A loop proline, flanked by a glycine and an asparagine, is the most distinctive residue of the site on the target, an SMI1/KNR4 family protein from Bacteroidota. All structures and binding effects described here were computed, and none was measured.

Target sequence: MTIKYLQQLRDNPISYSKNNKELQFKIEGIPESEIQQLELTWNNGNLFPQVLKELLFLAGNFCYVCDYGPNDSQQEMQEWVREHLEDSNRSINRPFYAFDVWGGLNFLFIYLDEGDNPNVFQALPYCDDDDWIIPLTKTIQNIIEIGINRVKIGQNPY

Starting binder sequence: MRERLLNLALQYLTLEEAEEIIDEFEKEYEELKKNNASKEELKEVRVKFYFKIMYAIYKKIKKQ

The predicted pose of the binder on its target:
Amino acid sequence: MTIKYLQQLRDNPISYSKNNKELQFKIEGIPESEIQQLELTWNNGNLFPQVLKELLFLAGNFCYVCDYGPNDSQQEMQEWVREHLEDSNRSINRPFYAFDVWGGLNFLFIYLDEGDNPNVFQALPYCDDDDWIIPLTKTIQNIIEIGINRVKIGQNPY
Amino acid sequence: MRERLLNLALQYLTLEEAEEIIDEFEKEYEELKKNNASKEELKEVRVKFYFKIMYAIYKKIKKQ
Repeated sequence: MTIKYLQQLRDNPISYSKNNKELQFKIEGIPESEIQQLELTWNNGNLFPQVLKELLFLAGNFCYVCDYGPNDSQQEMQEWVREHLEDSNRSINRPFYAFDVWGGLNFLFIYLDEGDNPNVFQALPYCDDDDWIIPLTKTIQNIIEIGINRVKIGQNPY
Repeated sequence: MRERLLNLALQYLTLEEAEEIIDEFEKEYEELKKNNASKEELKEVRVKFYFKIMYAIYKKIKKQ
């Protein structure tokens, strides 16, 4: 796959632990066939934004700058965030994809109909406010690059 | 799955800080797998230990 947005993730596949001897945290992608299955399930068969396809291809199985939660797969993670929406009596009435579950109850997502490098939103399904979706004015590319740079200077990626 | 939770813990915690949580997780999770626990029972254990790990990380960051 040609990498258009996430070159910095491609070029920095390993994060090194500062706390634990020579531990390494290497990104692991999912196969393109699994990405196509996710497109069928969550985007009605339409292609994902290019930046999301790149994230999944490079790091869909493991990413040191994303929190995939307790989920065994990307599919399970999408089901989990939709369970949170149901439990909290909330809905998102457009095709969307969560790529980080941010501490377990909240999640970061993109709308799947806003181009190839769209802005990111944060969902807080369990908050008491009607303003439970917050635009972050950052793309997935921006968030990943920030996380990589934090790790490079010995900080946490999140 | 063990690899993911282990990776999450060890990104933020030392081996000493994470050891007890990881050892408990592995014991509970492997016992359930031996006993052919359902997919839902296995997920409940992953969720339990995910939040234990997140709480330990939060406490460490707050002290710093």

The 64-residue binder faced the site mainly with its first and third helices, the third lying against that proline, Pro70. Each mutant of the binder was compared with the reference, the best design so far, which was initially the starting sequence.

The first mutant had leucine in place of both Val47 and Phe51, third-helix residues that rested on the target's Pro70 and Gly104, respectively. The predicted loss was large. No reliable binding position emerged, perhaps because the longer leucine fitted poorly against Pro70.

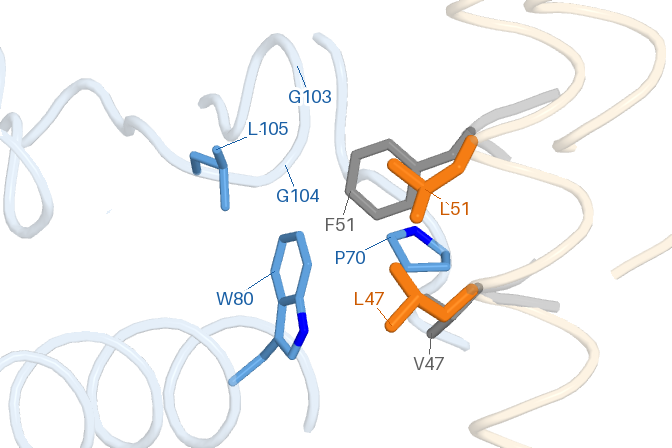
Leucines at 47 and 51 near the target's Pro70 and Gly104, with old side chains gray, new ones orange and target residues blue. The close-ups each come from a single predicted structure, whose polar contacts are dashed; a bond that most other predictions lack is treated as absent in the text.

Aspartate in place of Phe51, alone, removed the ring lying on the target's Gly104. Predicted binding was essentially unchanged. The aspartate made no lasting contact, suggesting that the ring contributed little and that Val47 mattered more in the preceding mutant.

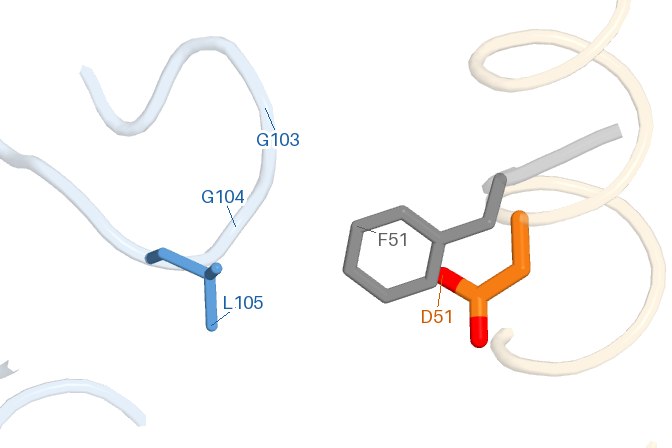
Aspartate in place of Phe51, near the target's Gly103, Gly104 and Leu105.

Isoleucine in place of Met1, which touched the target's Pro70, accompanied leucine in place of Gln11, which grazed its Asn156 and Pro157. Predicted affinity was far lower. Ile1 still touched the proline, and Leu11 met the target's Phe25. The contacts did not explain the loss.

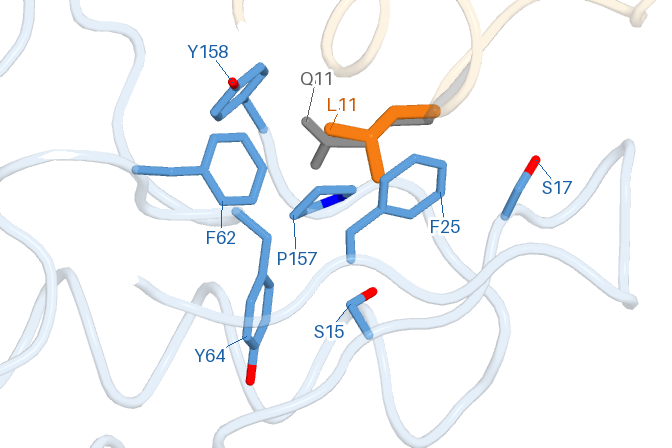
Leucine in place of Gln11, with the target's Phe25, Pro157 and Tyr158.

The next mutant had glycine in place of Met1, leucine in place of Arg46 and methionine in place of Ile61. Met1 had touched the target's Pro70, Arg46 had hydrogen-bonded to that proline's backbone and formed salt bridges with Asp72 and Glu76, and Ile61 had no steady partner. A large predicted loss followed. Gly1 bonded through its backbone to the target's Asp72, while Leu46 and Met61 only brushed the target. Removing a positive charge from this acidic patch was a likely cause.

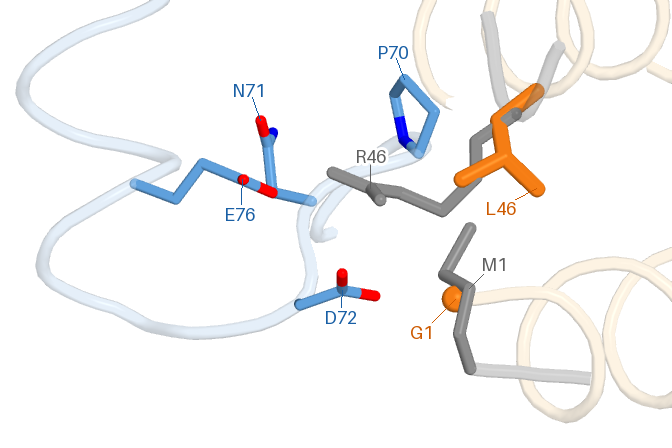
Glycine in place of Met1 and leucine in place of Arg46, near the target's Pro70, Asp72 and Glu76.

In the first helix, tyrosine in place of Arg4 was paired with glutamine in place of Asn7. The arginine had hydrogen-bonded to the target's Asn61 and Asn71, and the asparagine had lain against its Phe25 and Phe62. The pair was expected to hurt binding. Gln7 kept both aromatic partners, while Tyr4 bonded instead to the target's Cys66, Asp67 and Tyr68, possibly a poor exchange for arginine's reach and charge.

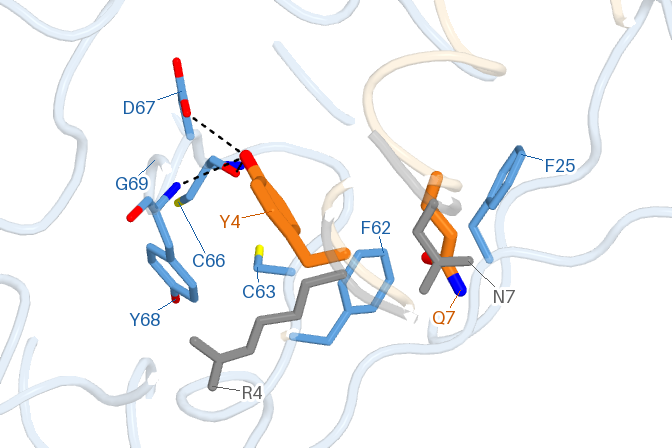
Tyrosine in place of Arg4 and glutamine in place of Asn7, with the target's Phe25, Phe62 and Asp67.

Serine in place of Leu10, which touched the target's Phe25, came with glutamate in place of Lys43 and tyrosine in place of Arg46, both salt-bridged to the target's Glu76. Predicted binding was greatly reduced, and the binder could not be placed with confidence. Its acidic partners had lost their counter-charges and probably repelled the glutamate.

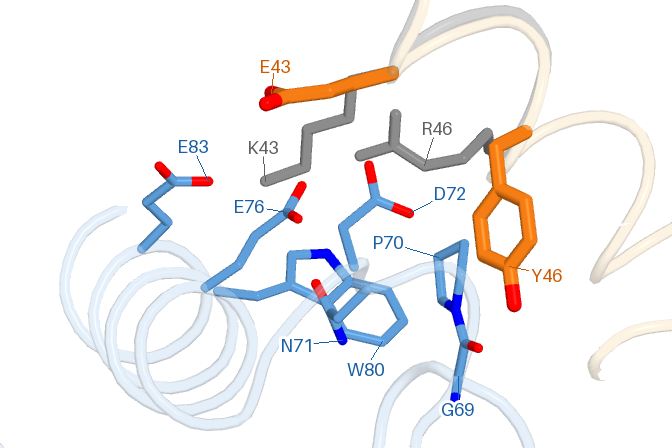
Tyrosine in place of Arg46 and glutamate in place of Lys43, overlaid on the reference pose near the target's Asp72 and Glu76.

Tryptophan in place of Tyr12, which lay on the target's Asn156, was combined with aspartate in place of Phe51, the partner of its Gly104. Predicted affinity scarcely moved. Trp12 kept Asn156 and added a backbone bond to the target's Asn19, while Asp51 again lacked a partner. The larger ring apparently offered little.

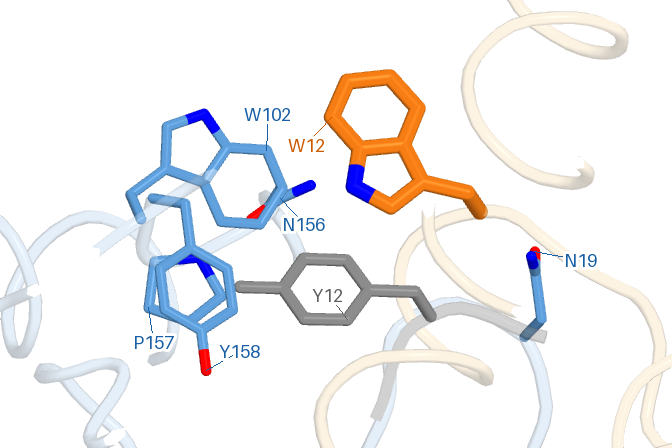
Tryptophan in place of Tyr12, with the target's Asn19 and Asn156.

Asparagine in place of Phe51 put a neutral polar group where the ring had met the target's Gly104. Predicted binding stayed about level. Asn51 held no steady contact, again suggesting that the ring was dispensable.

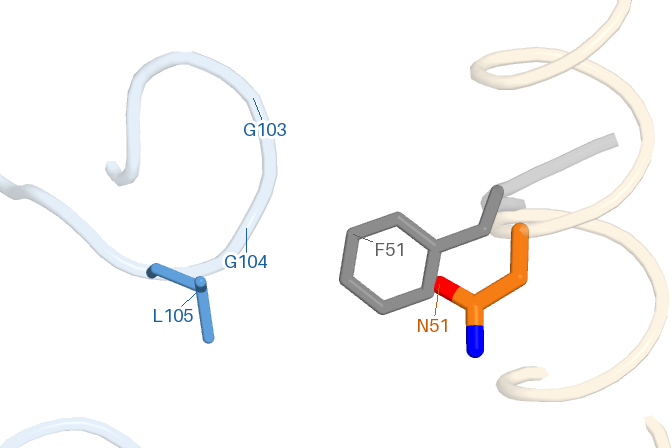
Asparagine in place of Phe51, near the target's Gly103 and Gly104.

Another mutant had methionine in place of Asn7, phenylalanine in place of Arg46 and asparagine in place of Tyr50. Asn7 had touched the target's Phe25 and Phe62, and Arg46 its acidic patch. Tyr50 had covered the target's Gly69, Pro70, Gly103 and Gly104 and hydrogen-bonded to Asp67. This mutant was predicted to bind far more weakly. It had no dependable pose, plausibly because neighboring anchors at 46 and 50 went together.

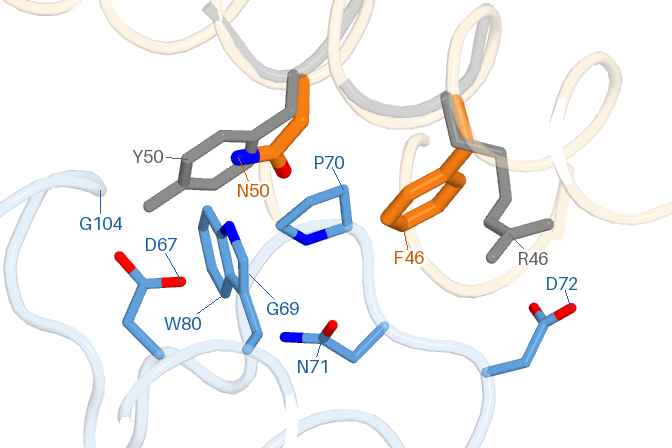
Asparagine in place of Tyr50 and phenylalanine in place of Arg46, overlaid on the reference pose near the target's Asp67, Pro70 and Asp72.

Histidine in place of Asn7 came with threonine in place of Tyr12 and alanine in place of Lys62. Asn7 had touched the target's Phe25 and Phe62, Tyr12 its Asn156, and Lys62 nothing consistently. The result was a predicted gain, and all three mutations entered the reference. His7 kept both phenylalanines, added the target's Tyr64 and hydrogen-bonded to its Tyr158. Thr12 bonded through its backbone to the target's Asn19, and Ala62 remained free. A polar ring may suit this aromatic cluster, although histidine was not tested alone.

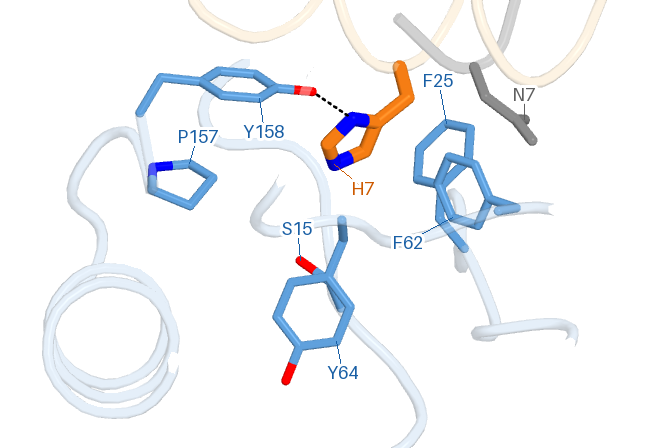
Histidine in place of Asn7, among the target's Phe25, Phe62, Tyr64 and Tyr158.

The new reference received glutamine in place of Leu10, glutamate in place of Lys43 and tyrosine in place of Phe51. These residues had touched the target at Ser17, Asn19 and Phe25, at Glu83, and at Trp80 and Gly104, respectively. Predicted affinity fell sharply. Gln10 lost Ser17, Tyr51 made only glancing contacts, and Glu43 had no partner. Charge reversal beside the target's Glu83, which broke a salt bridge, was a likely contributor.

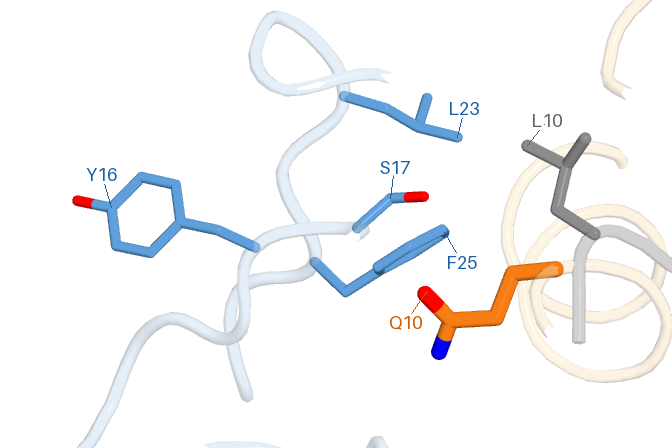
Glutamine in place of Leu10, with the target's Ser17, Leu23 and Phe25.

Tyrosine in place of Leu8 and methionine in place of Leu10 accompanied phenylalanine in place of Tyr50. Leu8 had touched the target's Tyr158, and Leu10 its Ser17, Asn19 and Phe25, while Tyr50 had hydrogen-bonded to its Asp67, Val101 and Gly103. Predicted binding was reduced. Tyr8 only skimmed the target, and Met10 shifted to its Asn19 and Leu23. Phe50 still covered the proline loop but made no hydrogen bonds, suggesting that the hydroxyl mattered.

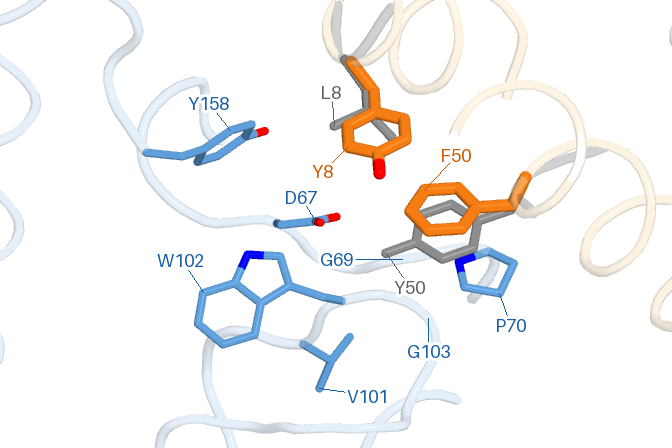
Phenylalanine in place of Tyr50 and tyrosine in place of Leu8, with the target's Asp67, Pro70 and Tyr158.

Phenylalanine in place of Leu5, which had no steady partner, was paired with leucine in place of Met54, which touched the target's Trp102. The mutant was predicted to bind more tightly and became the reference. Phe5 brushed the target's Gly69 and Pro70, and Leu54 settled on its Gly103. Either may have improved the nonpolar fit, but these modest contacts did not show which.

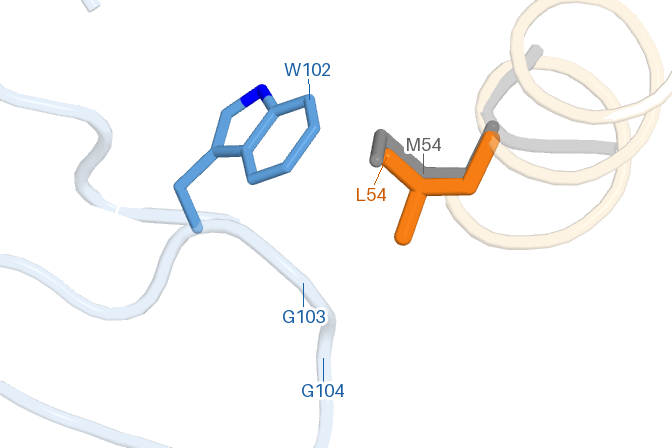
Leucine in place of Met54, beside the target's Trp102 and Gly103.

Aspartate in place of Thr12, alanine in place of Tyr50 and isoleucine in place of Phe51 followed. Thr12 had grazed the target's Asn19, Tyr50 had held its Asp67, Gly69 and Pro70, and Phe51 had touched its Trp80 and Gly104. The predicted loss was severe. Asp12 still grazed Asn19, Ile51 lost contact and Ala50 hardly reached Pro70. Since positions 12 and 51 had tolerated other changes, the missing tyrosine was the likeliest cause.

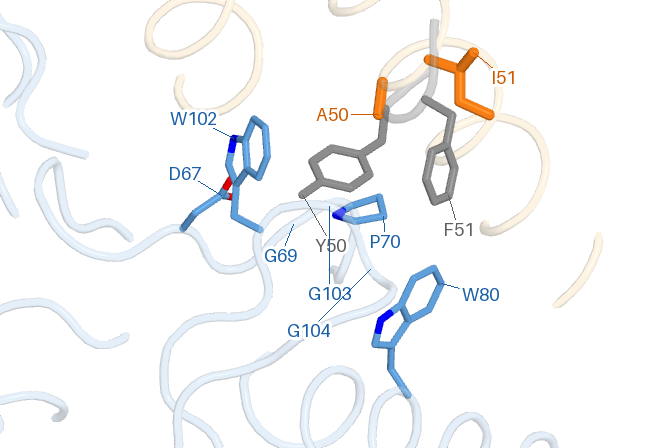
Alanine in place of Tyr50 and isoleucine in place of Phe51, with the target's Asp67, Pro70 and Trp80.

Tyrosine in place of Arg2 and serine in place of Glu30 altered positions with no steady target contact. They made no appreciable difference to predicted binding. Neither new residue engaged the target, which probably explained the tolerance.

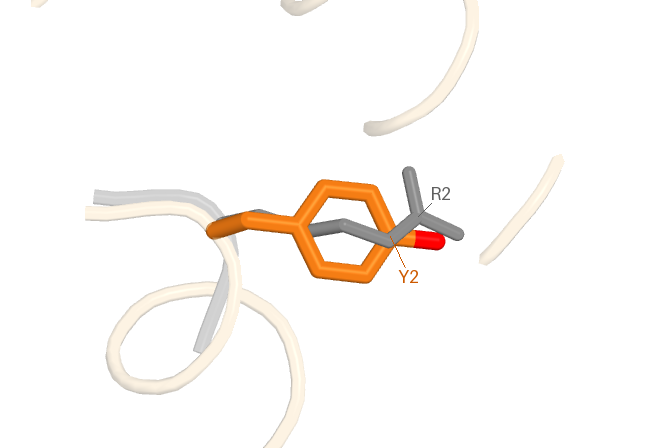
Tyrosine in place of Arg2, with no target residue near enough to draw.

Serine in place of Leu10 was then tested alone, where the reference leucine offered just a backbone bond to the target's Asn19. Predicted binding was improved, and the mutation was kept. Ser10 lay against the target's Ser17 and formed a backbone-to-backbone bond with its Lys18, while the binder's His7 gained a bond to the target's Ser15. The small side chain may have allowed a closer approach. The loss in the earlier serine-containing mutant therefore probably came from positions 43 and 46.

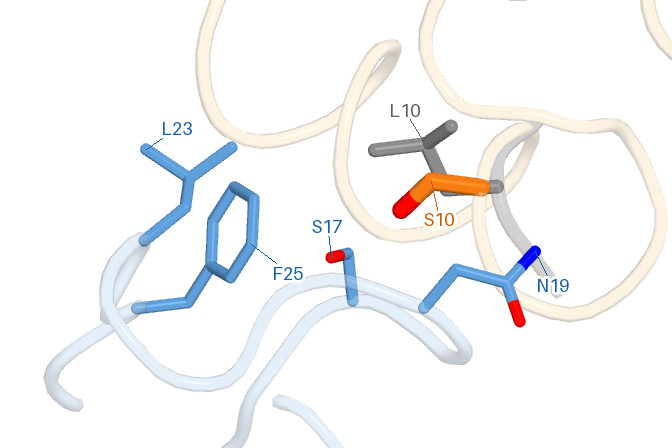
Serine in place of Leu10, with the target's Ser17, Asn19 and Phe25.

This mutant was the best overall, with a confidently modelled interface and much higher predicted affinity than the starting binder. It carried Phe5, His7, Ser10, Thr12, Leu54 and Ala62.

Final binder sequence: MRERFLHLASQTLTLEEAEEIIDEFEKEYEELKKNNASKEELKEVRVKFYFKILYAIYKKIAKQ

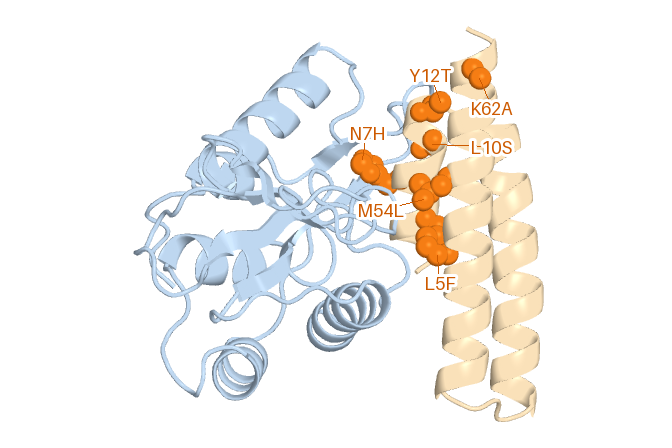
The final complex, with the target pale blue, the binder pale orange and side chains that differ from the start as orange spheres.

The predictions favored a third helix with positive side chains, Lys43 and Arg46, facing the target's Asp72, Glu76 and Glu83. They also favored compact Val47 on the target's Pro70, and Tyr50, whose ring covered that loop while it hydrogen-bonded to Asp67. In the first helix, they favored Arg4 bonding to the target's backbone, the polar ring of His7 in its aromatic cluster, and small Ser10 beside its Ser17. Nonpolar Phe5 and Leu54 were favored as a pair, while positions 2, 12, 30 and 51 tolerated some changes.

The predictions argued against acid at binder position 43, uncharged residues at 46, and removal of the ring or hydroxyl at 50. These mutations always came with others, so their individual costs remained inferences.